An arginine on a loop of the target, a GIY-YIG domain-containing protein, stood out at this site: the starting nanobody met it from CDR1, CDR3 and the framework at once. All structures and binding changes here were computed, not measured in the lab.

Target: MVKRYFPYKSDKAGKKFYIINNEDKKIYFGATGYEHFTEGHLDERRKLAYFSRHRNDKINDPNSSGFWSFRYLWLYPSYDQAYKKIIPILKLYHLV

Starting nanobody: EVQLVESGGGLVQAGGSLRLSCAASGFTSGIFIMYWYRQAPGKEREWVAAILSSGVTDYADSVKGRFTISRDNSKNTVYLQMNSLKPEDTAVYYCNVLRFLSDGLLESYWGQGTQVTVSS

The predicted pose of the binder on its target:
């Protein structure tokens, strides 16, 4: 019943979400106590600050926390829109 | 073919000014963010300034109030106006562009860099 490469609410303090990869490993992302772009004011200045300070994250690797942080929490104005944009990348890598 | 061409570096006395340019060619669409980075000898490359395609800007604390990033969308050119230069601003300055590919992946491109030397 558990979907791989799907963001679930976290069961771990300090993190908002996780996905499960093809090795059944949880990849946690999204620090609690932060207002993210997707959740909040849609503040482009905060978006830019995030992308400037986290440039070395693995932004194209669906097995990395950085991929999900950037794309699920910072790029798009809603969780629904964010996941719709992530799906083609998952298909490109044959993960779904 | 994507190319980034930096210019405007040189030697300047402390307190002086320089204007760097970065011309981006071969991009038809998808430019998300344009950046300036710098790297001093023996140090890690560090972020200096950024501009979104919308025109929103941000700066590293060490350059706020002295440096201004701007862009000319008609030419795909980004500028860095550097005022009140200090010897600690001496570095190779790099232009960096982050763009979306058609499949939604992000790809970054680096220029070759331009040397800025600030003498006391």

Numbering ran sequentially along each chain, not by an antibody scheme. That arginine, target Arg55, lay against binder Tyr35, Tyr37 and Asn96. CDR1 and CDR2 covered a helical stretch bearing target Glu44, Leu48 and Phe51, while CDR3 reached target Ile59, Asn60, Arg71, Ile89 and Leu92. Each candidate was made from the incumbent, the best design so far, and compared with it. All swaps were in the binder.

## Candidate 1

Y35S+N96D+G104M was a large predicted regression from the starting design. In CDR1, Tyr35 had hydrogen-bonded to the backbone of target Phe51 and rested on target Ser52 and Arg55; serine only grazed the arginine. In CDR3, Asp96 formed a salt bridge with target Arg55 and Met104 reached target Ile89, but binder Tyr37 lost its hydrogen bond. Losing the Tyr35 ring may have outweighed the gains.

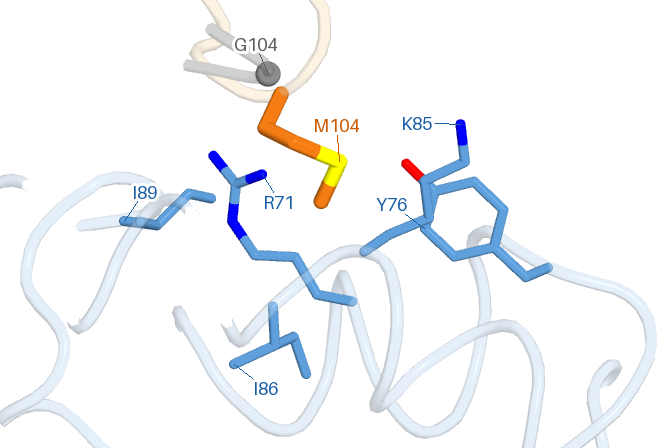
G104M near target Arg71 and Ile89, with the old side chain gray, the new one orange and target residues blue. The close-ups each come from a single predicted structure, whose polar contacts are dashed; a bond that most other predictions lack is treated as absent in the text.

## Candidate 2

The L52F+N96S mutant looked like an improvement in the model. In CDR2, Phe52 kept leucine's contact with target Leu48 and traded target Glu44 for Lys47 and Phe51. The shorter Ser96 still hydrogen-bonded to target Arg55, and the backbone of binder Val97 now did too, perhaps because the arginine had more room. Neither swap could be credited alone, and both were carried forward.

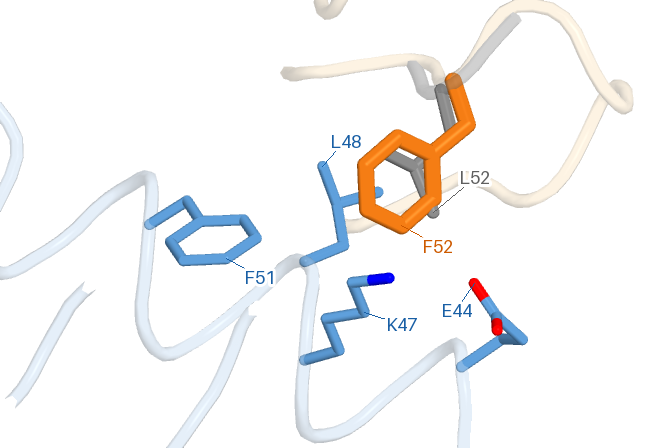
L52F beside target Glu44, Lys47, Leu48 and Phe51.

## Candidate 3

The F52Y+D103N+L105F variant showed poorer predicted binding. Binder Tyr52 added a hydrogen bond to the backbone of target Leu48, and Asn103 stayed on target Leu92. In CDR3, Phe105 touched target Tyr93 instead of Leu92, while binder Tyr37 stopped packing against target Arg55. A flat ring may have fitted the Leu105 site less well than a branched chain.

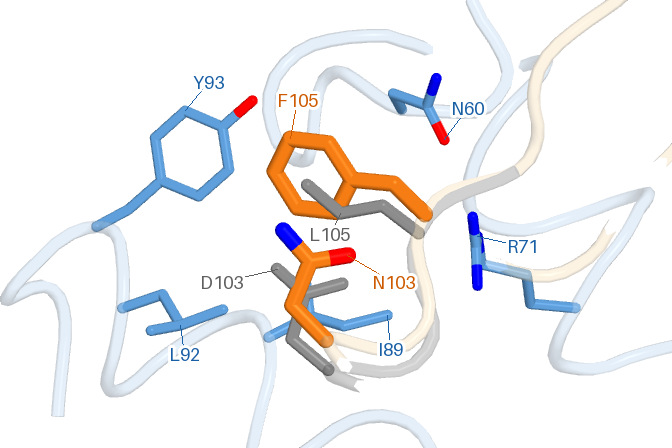
L105F and D103N among target Asn60, Ile89, Leu92 and Tyr93.

## Candidate 4

Predicted affinity for the target after F52R+Y109E was reduced. Binder Arg52 made a salt bridge with target Glu44, but it also brought positive charge close to target Lys47 and gave up target Phe51. Repulsion and lost hydrophobic contact plausibly cost more than the ion pair returned. CDR3 position 109 only brushed target Arg55, as either tyrosine or glutamate.

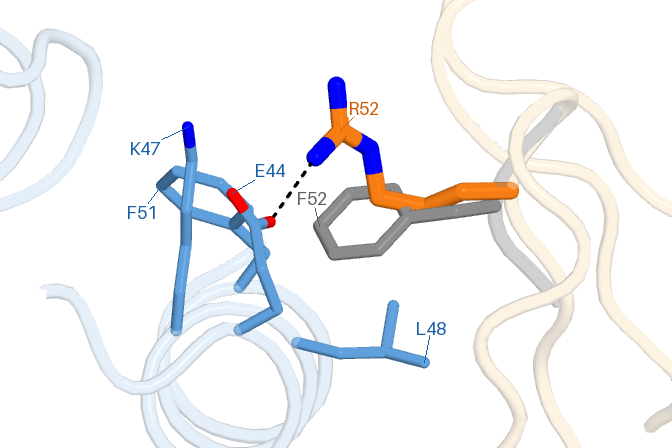
F52R with target Glu44, Lys47, Leu48 and Phe51.

## Candidate 5

For I33L+L101N+D103L, the computed verdict was strongly destabilizing for binding. In CDR1, Leu33 kept isoleucine's partners, target Leu48 and Phe51. In CDR3, Leu103 stayed on target Leu92, and position 101 had no lasting contact either way. These contacts did not explain the drop. The cost may have been indirect, since binder Tyr37 lost its hydrogen bond to target Arg55 and binder Leu105 left target Leu92.

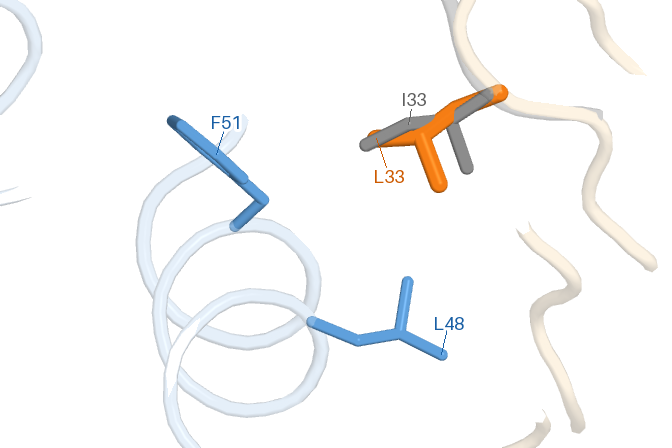
I33L against target Leu48 and Phe51.

## Candidate 6

The L105Y+L106Q variant, modelled with the target, was seemingly a much weaker binder. It could not be placed reliably, so no new contacts could be read. In the incumbent, Leu105 lay against target Asn60, Ile89 and Leu92, and Leu106 against target Ile59 and Phe70. More polar side chains probably suited this largely hydrophobic surface poorly.

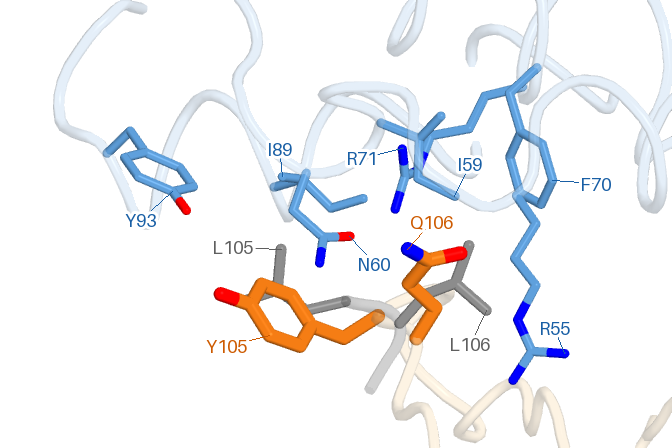
L105Y and L106Q with target Ile59, Asn60, Phe70 and Ile89.

## Candidate 7

I51S+V56A+Y109K came out as a predicted regression from the incumbent. In CDR2, Val56 had leaned on target Glu44 and Arg45, whereas the smaller alanine met target Leu48 instead. Binder positions 51 and 109 had little contact before or after. New hydrogen bonds appeared elsewhere, but binder Tyr37 let go of target Arg55. Replacing Ile51, which usually faces a nanobody's core, may also have loosened CDR2.

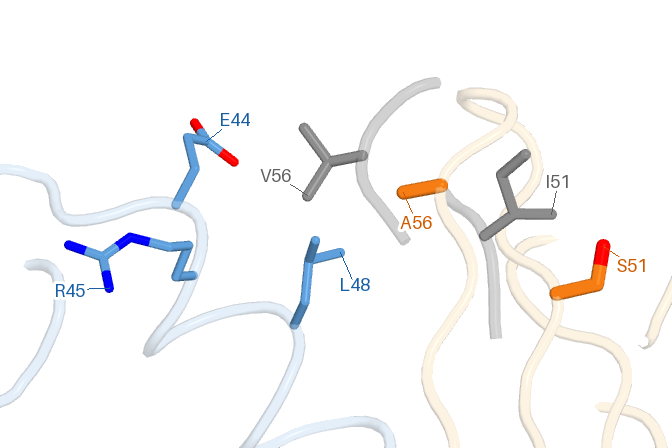
V56A and I51S near target Glu44, Arg45 and Leu48.

## Candidate 8

Honestly, the modelled V56P+L105V mutant looked like a long step backward. Binder Val105 kept target Asn60 but no longer reached target Ile89 or Leu92, as might be expected of a side chain one carbon shorter. Binder Pro56 only skimmed target Glu44 and Leu48. Packing thinned in both CDR2 and CDR3, and either loss could have driven the result.

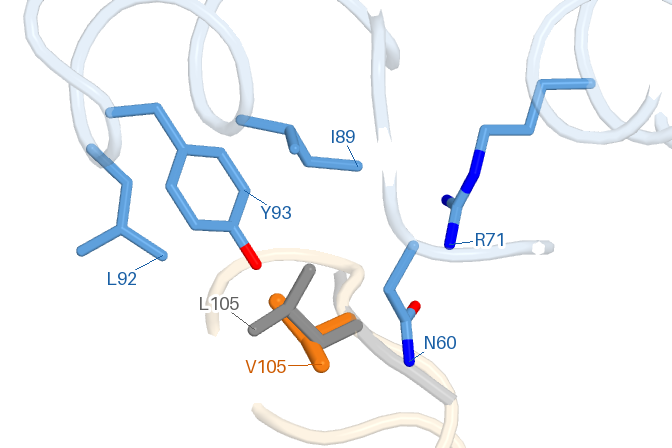
L105V with target Asn60, Ile89 and Leu92.

## Candidate 9

The I51Y+L98V+L105S variant showed far poorer predicted binding. No trustworthy arrangement of the complex emerged. Binder Ile51 and Leu98 had been marginal to the interface, so suspicion fell on the small, polar Ser105, a poor substitute for leucine against target Ile89 and Leu92. Strain from a bulky tyrosine at binder position 51 could not be excluded.

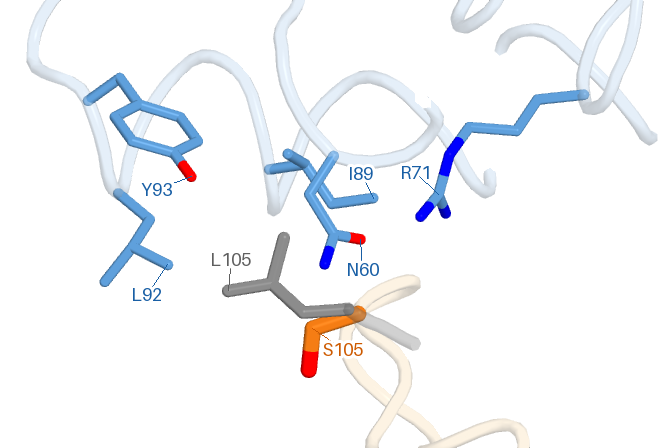
L105S laid onto the incumbent's pose, near target Asn60, Ile89 and Leu92.

## Candidate 10

After T57V+F100L+L106N, computed affinity was sharply reduced. Binder Asn106 retained target Ile59 but lost target Phe70 and the backbone hydrogen bond to target Asn60. At binder position 100, leucine met target Phe51 and Phe70 where phenylalanine had met Leu75, and binder Phe32 lost its packing. Position 57 in CDR2 stayed peripheral, which suggested that the damage arose in CDR3.

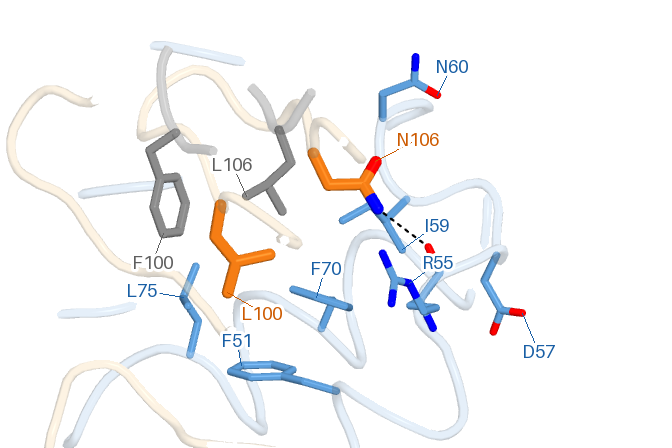
L106N and F100L among target Phe51, Ile59, Asn60, Phe70 and Leu75.

## Candidate 11

The change was I51M+G104P, and the predicted verdict was heavily destabilizing for binding. Binder Pro104 preserved glycine's backbone hydrogen bond to target Arg71 and added contact with target Lys85 and Ile89. However, neighbouring Leu105 came away from target Asn60 and Leu92. The rigid proline may have reshaped CDR3, though binder Met51, without steady target contact, could have acted through the fold.

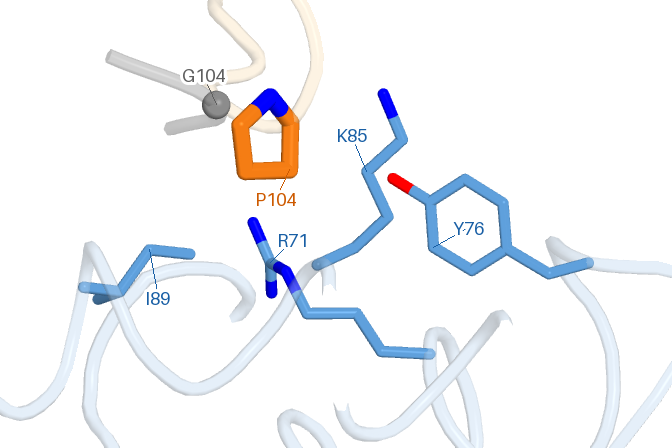
G104P beside target Arg71, Tyr76, Lys85 and Ile89.

## Candidate 12

Modelled in the complex, F32L+V56S+D58A appeared to be a far weaker binder. In CDR1, Phe32 had spanned target Phe51 and Leu75, while leucine scarcely reached the latter. Binder Ser56 lost valine's packing against target Glu44 and Arg45, and Ala58 stayed on target Leu48. The smaller side chains presumably left too much of the surface uncovered.

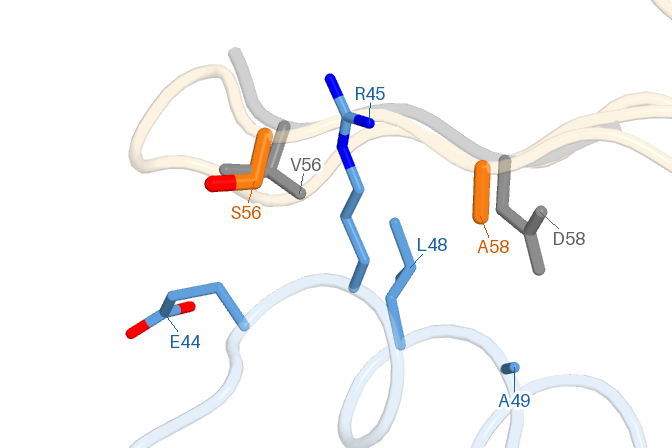
D58A and V56S near target Glu44, Arg45 and Leu48.

## Candidate 13

V56P+S96G registered as a large computed regression from the incumbent. Binder Gly96 had no hydroxyl to offer target Arg55, and the backbone bond from binder Val97 to that arginine vanished too. Binder Pro56 sat on target Leu48 rather than Glu44 and Arg45. Proline had also appeared in candidate 8, so the loss could not be assigned to glycine alone.

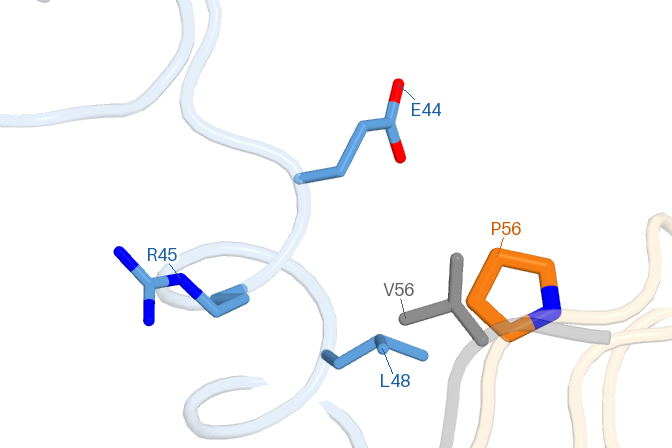
V56P with target Glu44, Arg45 and Leu48.

## Candidate 14

The V56Q+D58Q mutant looked like a major step backward in the prediction. Both CDR2 glutamines lay on target Leu48, which binder Asp58 had already touched. Valine's contacts with target Glu44 and Arg45 disappeared, as did the hydrogen bond from binder Tyr37 to target Arg55. Length apparently could not replace valine's compact, branched shape, although removing aspartate's charge may also have mattered.

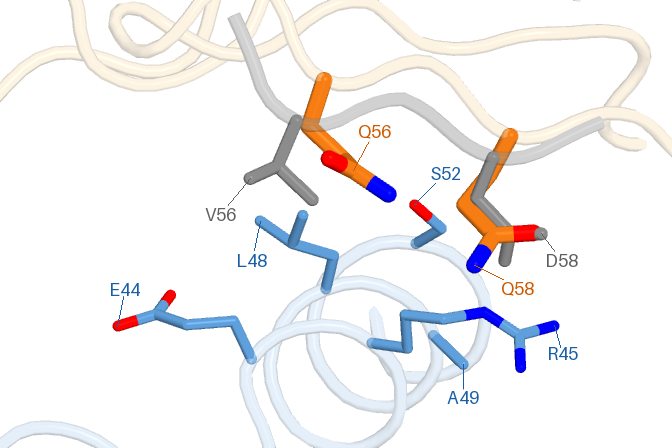
D58Q and V56Q along target Glu44, Arg45, Leu48 and Ser52.

## Candidate 15

The A50S+Y109W variant showed poorer binding in the model. In CDR2, Ser50 kept alanine's contact with target Leu48 and added a hydrogen bond to target Ser52. Meanwhile binder Tyr35 slipped off that target serine, and binder Phe52 off target Phe51. Binder Trp109 remained at the fringe. Burying a hydroxyl may have cost more than its new bond repaid.

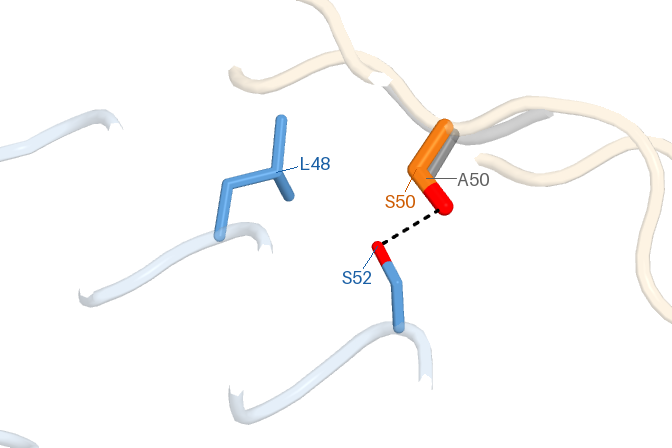
A50S beside target Leu48 and Ser52.

## Candidate 16

Expected affinity after I33V+F52L+L106I was improved, and all three swaps were kept. Binder Ile106 held target Ile59 and Phe70, preserved the backbone bond to target Asn60, and added target Arg71. The restored Leu52 exchanged target Lys47 for Glu44, and binder Ser54 regained its hydrogen bond to that glutamate. Binder Val33 largely withdrew from the helix, while Leu98 settled against target Arg55. A closer CDR3 fit was a plausible cause, but no swap was isolated.

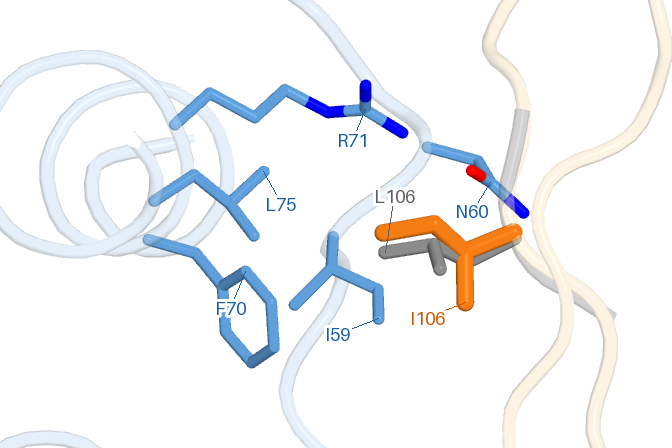
L106I among target Ile59, Asn60, Phe70 and Arg71.

## What the predictions favored

Candidate 16 was the best design overall, with a confidently modelled interface and far better predicted binding than the start. With position 52 back to leucine, its net swaps were I33V+N96S+L106I.

Final nanobody: EVQLVESGGGLVQAGGSLRLSCAASGFTSGIFVMYWYRQAPGKEREWVAAILSSGVTDYADSVKGRFTISRDNSKNTVYLQMNSLKPEDTAVYYCSVLRFLSDGLIESYWGQGTQVTVSS

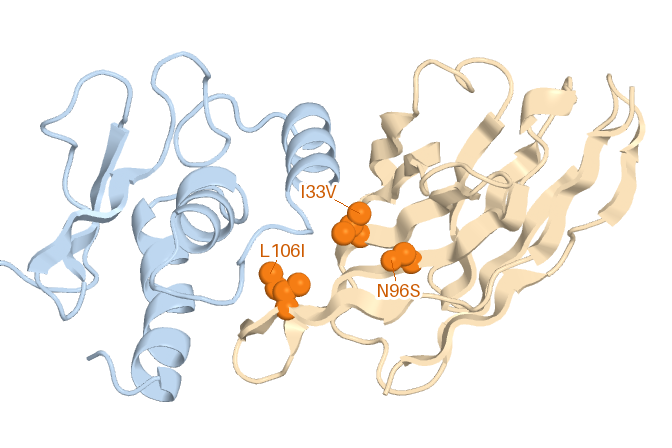
The whole final complex, with the target pale blue, the binder pale orange and side chains that differ from the start as orange spheres.

Because swaps always came in groups, preferences at single positions remained inferences. Around target Arg55, the predictions favored neutral hydrogen-bond partners, binder Tyr37, Ser96 and Ser108, supported by packing from Tyr35 and Leu98. Along the target helix they favored hydrophobic cover from binder Phe32, Ala50, Val56 and leucine or phenylalanine at 52, with Ser54 bonding to target Glu44. In CDR3 they favored Phe100 on target Leu75, glycine at 104, leucine at 105 reaching target Ile89 and Leu92, and isoleucine or leucine at 106, with the backbone bonds to target Arg71 and Asn60 intact.

The predictions disfavored candidates with shorter or aromatic residues at binder position 105, polar ones at 106, proline at 104, arginine at 52 or any tested replacement of Val56. The same held for removing the rings at binder positions 32, 35 or 100. An added salt bridge or hydrogen bond was generally not worth the loss of existing packing.